Student: The target is a glutaredoxin domain-containing protein from Vairimorpha apis BRL 01.

Target sequence: MILELNQNDFFYELCENDEVLVYEEEDKFYKRFCSCLSDSVVKICVKNMETLKNRLLYDLNVFDLPFAIYYSNVITKHHKIQKEVNRIDLIKYDLLERKVNKIIYLNNVAIFLEGRPGETDEETTKIIEQFESIPYVYYNVLLNNRLRNYVTDMTKCNTFPQIYINGNYIKNHKKIPQLLSQIK

Starting minibinder: MFTKEDFKEIRRMVKEFLASPKSKDKKAVEEFFEEVLDKFQARGIPTKIIALVLALFYQELEEKQ

Folding the sequences together gives this model.
Amino acid sequence: MILELNQNDFFYELCENDEVLVYEEEDKFYKRFCSCLSDSVVKICVKNMETLKNRLLYDLNVFDLPFAIYYSNVITKHHKIQKEVNRIDLIKYDLLERKVNKIIYLNNVAIFLEGRPGETDEETTKIIEQFESIPYVYYNVLLNNRLRNYVTDMTKCNTFPQIYINGNYIKNHKKIPQLLSQIK
Amino acid sequence: MFTKEDFKEIRRMVKEFLASPKSKDKKAVEEFFEEVLDKFQARGIPTKIIALVLALFYQELEEKQ
Repeated sequence: MILELNQNDFFYELCENDEVLVYEEEDKFYKRFCSCLSDSVVKICVKNMETLKNRLLYDLNVFDLPFAIYYSNVITKHHKIQKEVNRIDLIKYDLLERKVNKIIYLNNVAIFLEGRPGETDEETTKIIEQFESIPYVYYNVLLNNRLRNYVTDMTKCNTFPQIYINGNYIKNHKKIPQLLSQIK
Repeated sequence: MFTKEDFKEIRRMVKEFLASPKSKDKKAVEEFFEEVLDKFQARGIPTKIIALVLALFYQELEEKQ
């Protein structure tokens, strides 16, 4: 049985970008936010989008522009931007660690994969075909750059698939047949 | 719940609106935003989510014209 763990991501495109800046003018406050956020921040100008601006301010209980969404946290206080970023940075790896640990340790076989089974290149397909008769979960890392970077840093390996059997990272894929015979 | 298909549908609606002559009328633009908000809010999607996605797609697709 194959389980894709990405299917219920709530902010599909926005989850790929952990930093969003919503603004009307490139004023001193906009520049202050930009100095505290990464160069890859998603910038959304709502200057000519009165309906959307008003709904965002209301729903987020925000009274001023600009504001940022940083790893699912709203930052509104223009004088505390760096302090808020630093506080959130301290916990963001804990959130990713918990998610990755659930994938790895709650499942006998967990595969971090670029894409879906059946959408992979020939080499990757041959590797994952070994699990066709065994229950496994997979996580498509193309849909979550934060998680992709986290697992890359954790294993010191930037290639995929990354395969975990009973919580153990299998670096040498040639060992898979032997390890699968022991699960049985 | 907000689905991958809802996400694609919003993007398609923005692309079609921007291709129409109505997109040059500020009043029509705001009415379009209300229409999209109402449609996806009726599906139980939080308004803040719809607004963020819509603003992002409108900005991106407008820049490509």

Tutor: All structures and outcomes here are computed predictions, with no experiment to confirm them.

Student: What happens in the first trial, with Y58→F and Q59→H in the binder?

Tutor: Both sit in helix 3, where Y58 rests against target M49 and Q59 hydrogen-bonds to the backbone of target K43 and C45. The pair is expected to hurt greatly. F58 still meets M49, and H59 keeps the C45 bond, but the K43 bond disappears, the binder shifts, and its L56 leaves target I44. Either substitution could be responsible.

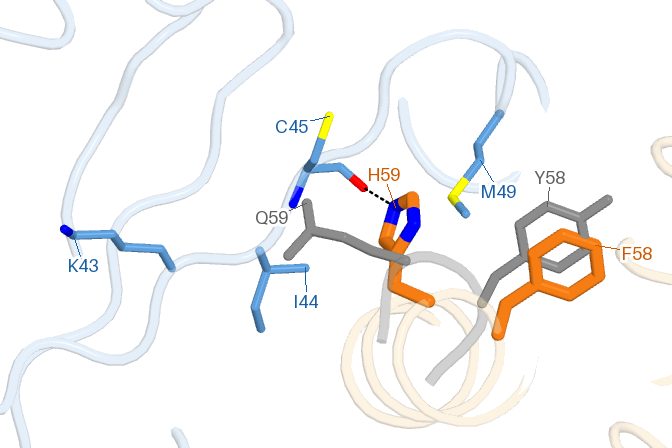
Q59→H and Y58→F near target K43, I44, C45 and M49, with old side chains gray, new ones orange and target residues blue. These views use one predicted model apiece and draw its polar contacts as dashes; the description keeps to bonds found in a majority of the models.

Student: What about A51→V with V53→L, again from the starting design?

Tutor: In helix 3, A51 touches target L56 and V53 touches target L14. This variant comes out far behind in the prediction. V51 adds target L52, L53 switches to target F10, and binder K48 loses its backbone hydrogen bond to target D59. The extra bulk may disturb how the helix sits.

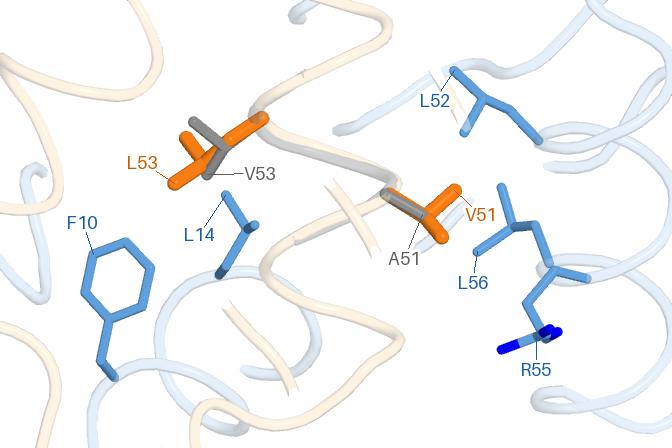
A51→V and V53→L near target F10, L14, L52 and L56, with the old binder laid onto the new pose.

Student: And Q41→Y together with Q59→Y?

Tutor: Q41, in helix 2, only grazes target R55, while Q59 bonds to the target backbone. Predicted binding is sharply reduced. The model finds no reliable placement for the binder, so there are no new contacts to read. Losing the amide at 59 is one possible cause.

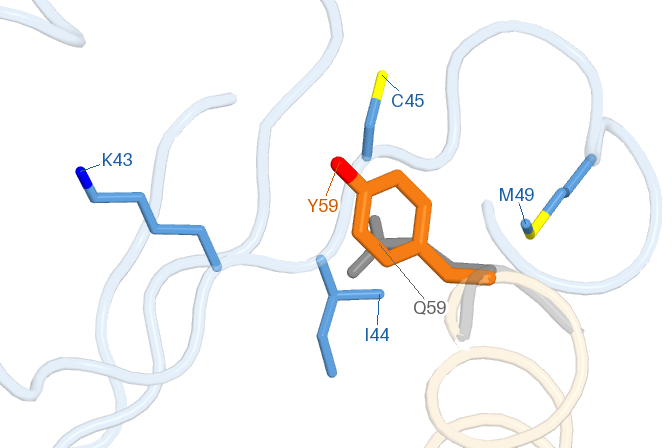
Q59→Y laid onto the earlier pose, beside target K43, I44, C45 and M49.

Student: How do F7→S and A51→E fare?

Tutor: F7, in helix 1, has no consistent target contact, and A51 lies against target L56. By the model, this variant is much less likely to bind, and its position is uncertain. A charged glutamate among the target's leucines is probably costly, though removing F7 could also disturb the binder's own fold.

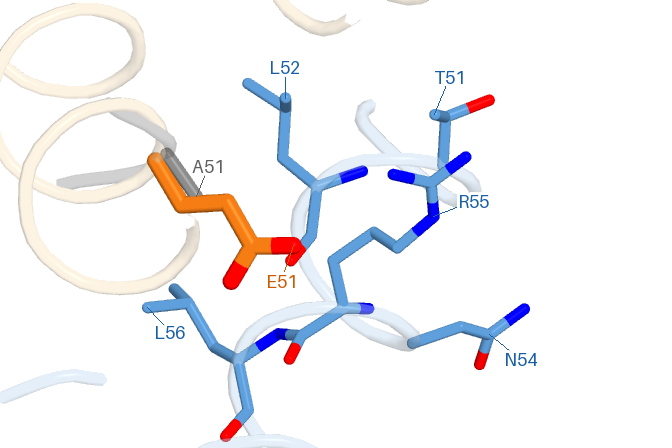
A51→E laid onto the earlier pose, near target T51, L52, R55 and L56.

Student: What does F33→M do alone?

Tutor: F33, in helix 2, nestles against target M49, T51 and L52. The substitution is predicted to destabilize the complex greatly. Methionine reaches the same residues, so the contacts don't explain the loss. Perhaps a flat, rigid ring fills this patch better than a flexible chain.

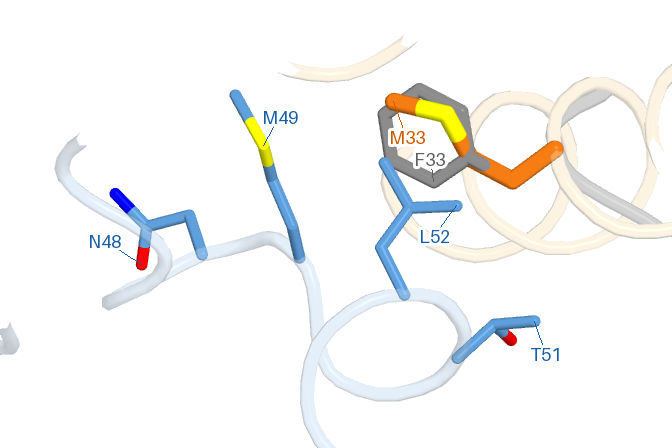
F33→M beside target N48, M49, T51 and L52.

Student: And F33→S combined with Y58→F?

Tutor: Both original rings touch target M49, and F33 also covers target T51 and L52. The pair comes out far behind in the prediction, with no dependable pose. Small, polar serine likely leaves that patch uncovered, although the missing hydroxyl at 58 may contribute.

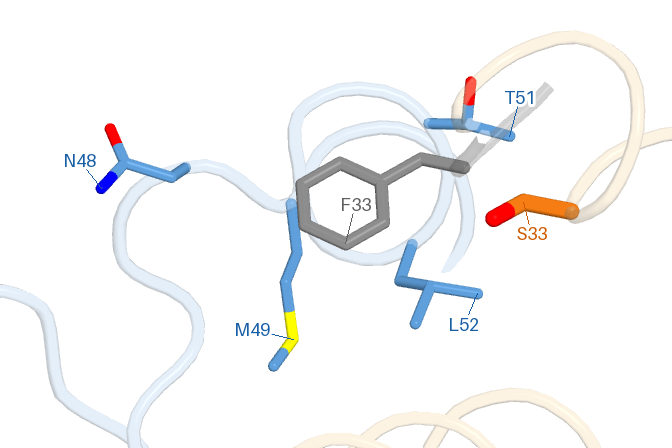
F33→S with target N48, M49, T51 and L52.

Student: The next trial pairs F7→R with Q59→M. What follows?

Tutor: F7 lacks a steady target partner, whereas Q59 bonds to the backbone of target K43 and C45. These substitutions are expected to hurt badly, and the model cannot settle on a complex. Methionine cannot reproduce the amide's hydrogen bonds, which may matter, but its effect is not separated from the arginine's.

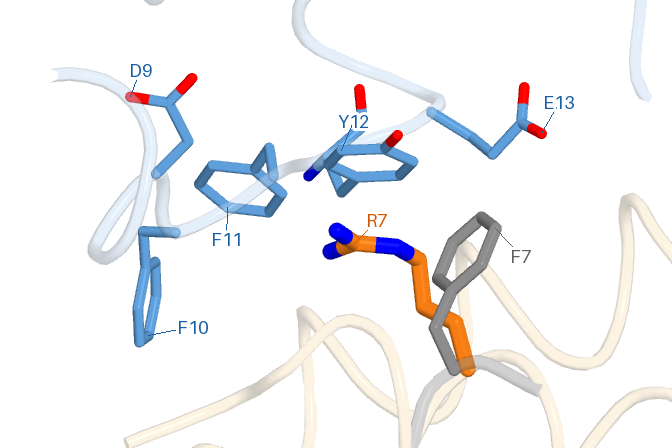
F7→R laid onto the earlier pose, near target D9, F10, F11 and E13.

Student: What about K15→R with Q59→N?

Tutor: K15, in helix 1, makes no regular contact with the target, and Q59 has those same backbone bonds. Predicted binding is improved, so this becomes the best design so far and both substitutions carry forward. N59 keeps the bond to target C45 but not to K43. Elsewhere, binder F57 gains target F11, and binder K48 stops packing against target D59. The shorter amide may fit better beside the target strand, though neither substitution is tested alone.

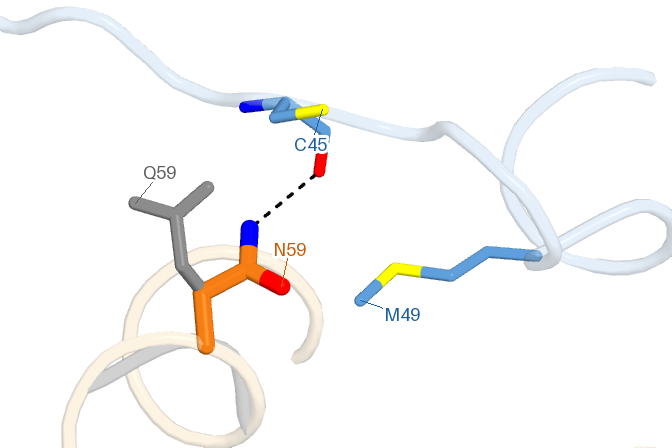
Q59→N beside target C45 and M49, with the old binder laid onto the new pose.

Student: From that design, what do E34→Q and A55→M do?

Tutor: E34, in helix 2, forms a salt bridge with target R55. A55, in helix 3, lightly brushes target I44, C45, V46, M49 and L52. The variant is far less likely to bind, by the model, and has no convincing pose. Methionine may overfill a tight space, while neutral glutamine gives up the charge pairing.

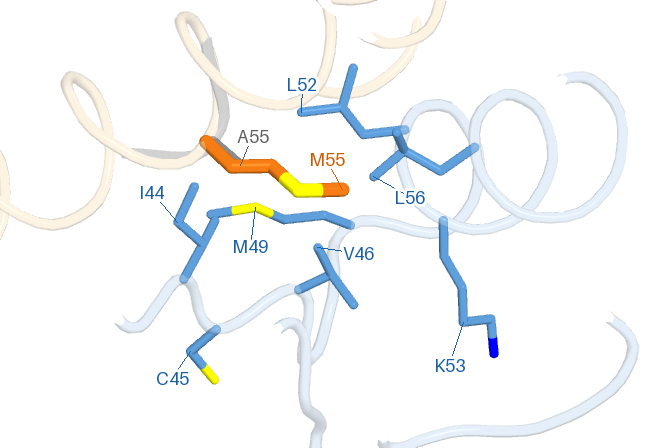
A55→M laid onto the earlier pose, among target I44, C45, V46, M49 and L52.

Student: And F57→I by itself?

Tutor: F57, in helix 3, leans on target F11. Predicted binding is essentially unchanged, and the substitution is not kept. I57 has no steady target contact, while binder K4 now touches target N8. This suggests that the contact with F11 contributes little.

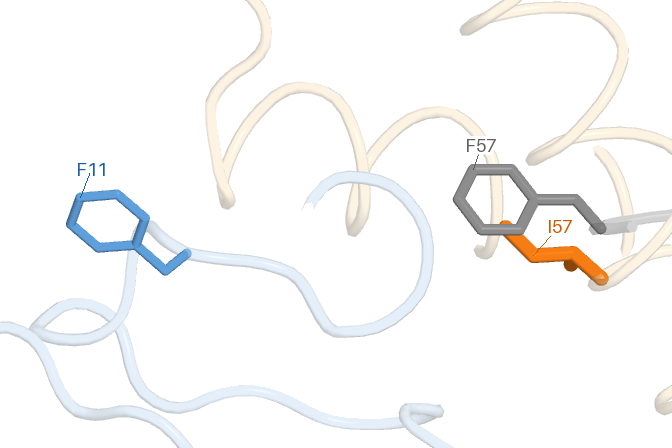
F57→I beside target F11.

Student: How about K26→R with A55→K?

Tutor: K26, in helix 2, just reaches target N48, and A55 faces the largely nonpolar patch around target I44, M49 and L52. The pair is predicted to destabilize the complex severely, leaving no trustworthy arrangement. Lysine probably brings too much bulk and charge to position 55, though the arginine cannot be ruled out.

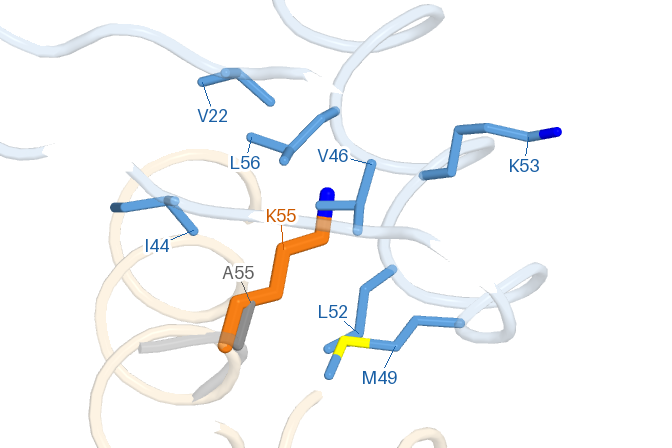
A55→K laid onto the earlier pose, among target I44, V46, M49, L52 and L56.

Student: What comes of F2→L and L52→N in the binder?

Tutor: In the best design so far, the loop residue F2 has no stable target contact, while binder L52, in helix 3, sits against target L14, I44 and L56. Predicted binding is greatly reduced, and no clear pose emerges. The likelier cause is asparagine, whose polar amide would find few partners among those hydrophobic side chains.

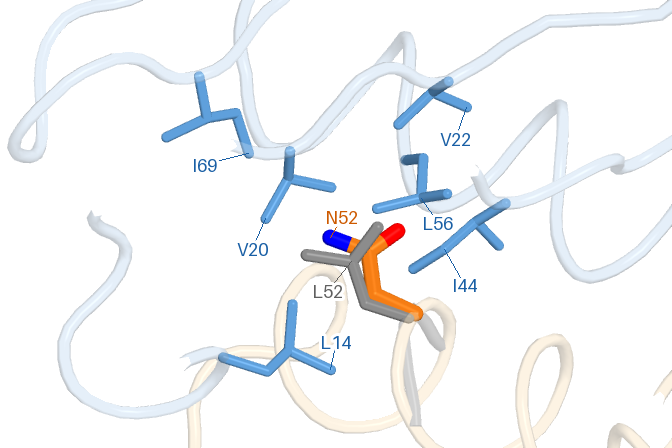
Binder L52→N laid onto the earlier pose, near target L14, V22, I44, L56 and I69.

Student: And Q41→E with L54→W?

Tutor: Q41 by now hydrogen-bonds to target R55, and L54, in helix 3, touches target L52. This trial comes out far behind in the prediction, with the binder's placement unresolved. Glutamate could in principle pair with arginine, so crowding by tryptophan seems more plausible, but the two are not separated.

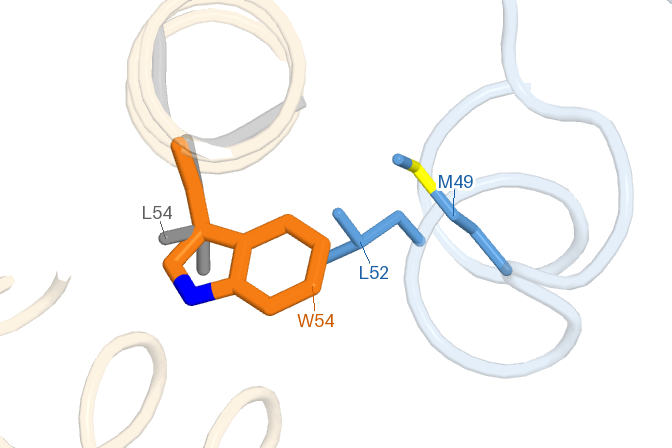
L54→W laid onto the earlier pose, beside target M49 and L52.

Student: What does K48→W do?

Tutor: K48, early in helix 3, touches target L60 and hydrogen-bonds through its backbone to target D59. The substitution is expected to help, and it joins the best design so far. W48 retains both interactions and also packs against D59. Binder T47 gains a hydrogen bond to target D59, binder A51 meets target L52, and binder N59 packs against target C45. Meanwhile, binder E34 loses its salt bridge to target R55, binder L37 leaves R55, and binder L52 leaves target L14. The broad ring probably covers the surface around L60 better than lysine does.

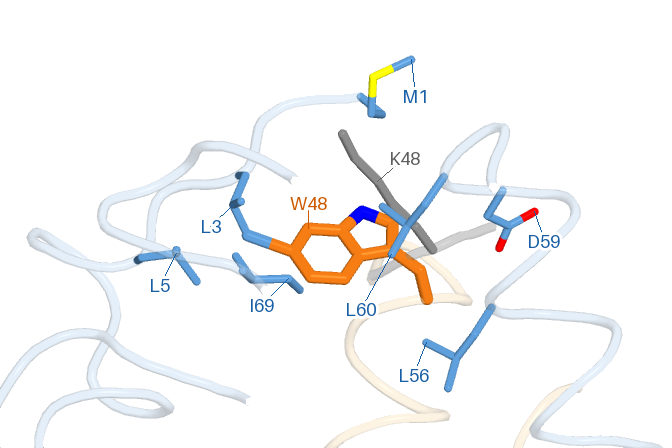
K48→W near target L3, L5, L56, D59 and L60.

Student: With that in place, what about N59→W?

Tutor: N59 lies against target C45 and hydrogen-bonds to its backbone. By the model, the variant is less likely to bind. W59 still touches C45 but loses the bond, while binder E30 loses target M49 and binder L56 loses target V42. Packing alone apparently does not replace a compact polar group here.

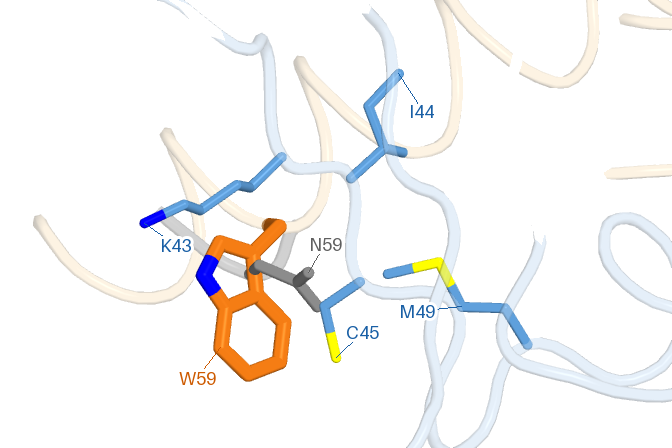
N59→W beside target K43, I44, C45 and M49.

Student: And K4→R together with F33→I?

Tutor: K4, in helix 1, lies near the similarly charged target R116, and F33 covers target M49, T51 and L52. The pair is expected to hurt greatly. R4 presses against R116, and I33 misses M49. Binder E30 loses its contacts with target M49 and E50, although binder E34 regains its salt bridge to target R55. Losing the ring would fit the other results at 33, but charge repulsion may contribute too.

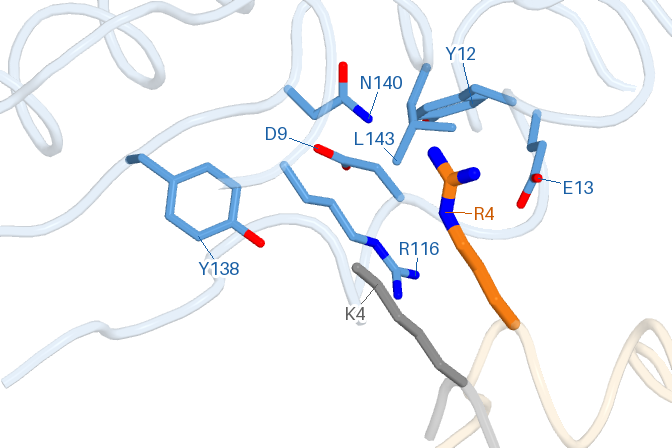
K4→R near target D9, Y12, E13 and R116.

Student: Which design is best overall?

Tutor: The one carrying K15→R, K48→W and Q59→N. It comes out ahead of the start in the prediction, with a confidently modelled interface.

Final sequence: MFTKEDFKEIRRMVREFLASPKSKDKKAVEEFFEEVLDKFQARGIPTWIIALVLALFYNELEEKQ

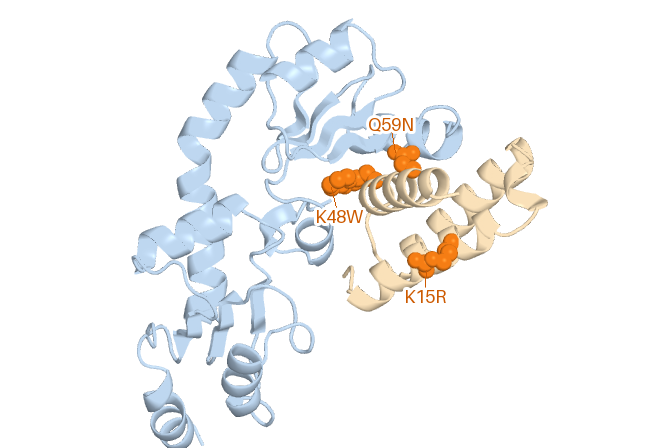
The whole final complex, with the target pale blue, the binder pale orange and side chains that differ from the start as orange spheres.

Student: So what does this target want from a binder?

Tutor: The predictions favor a hydrophobic face on helices 2 and 3. Binder F33, L37, L54 and Y58 cover the patch at target M49 and L52, while binder A51, L52 and L56 extend that cover across target L14, V42, I44 and L56. Single substitutions support phenylalanine over methionine at 33 and tryptophan over lysine at 48, whereas 57 tolerates isoleucine.

Around that face, the modelled complex uses hydrogen bonds: binder E30 to target E50 and T51, binder T47 and the W48 backbone to target D59, and an amide at binder 59 to the backbone of target C45.

The predictions disfavor tryptophan at 59. Less certainly, because the evidence comes from paired substitutions, they favor keeping alanine at binder 51 and 55, leucine at 52 and 54, and tyrosine at 58, and avoiding extra bulk, charge or polarity in the middle of that face.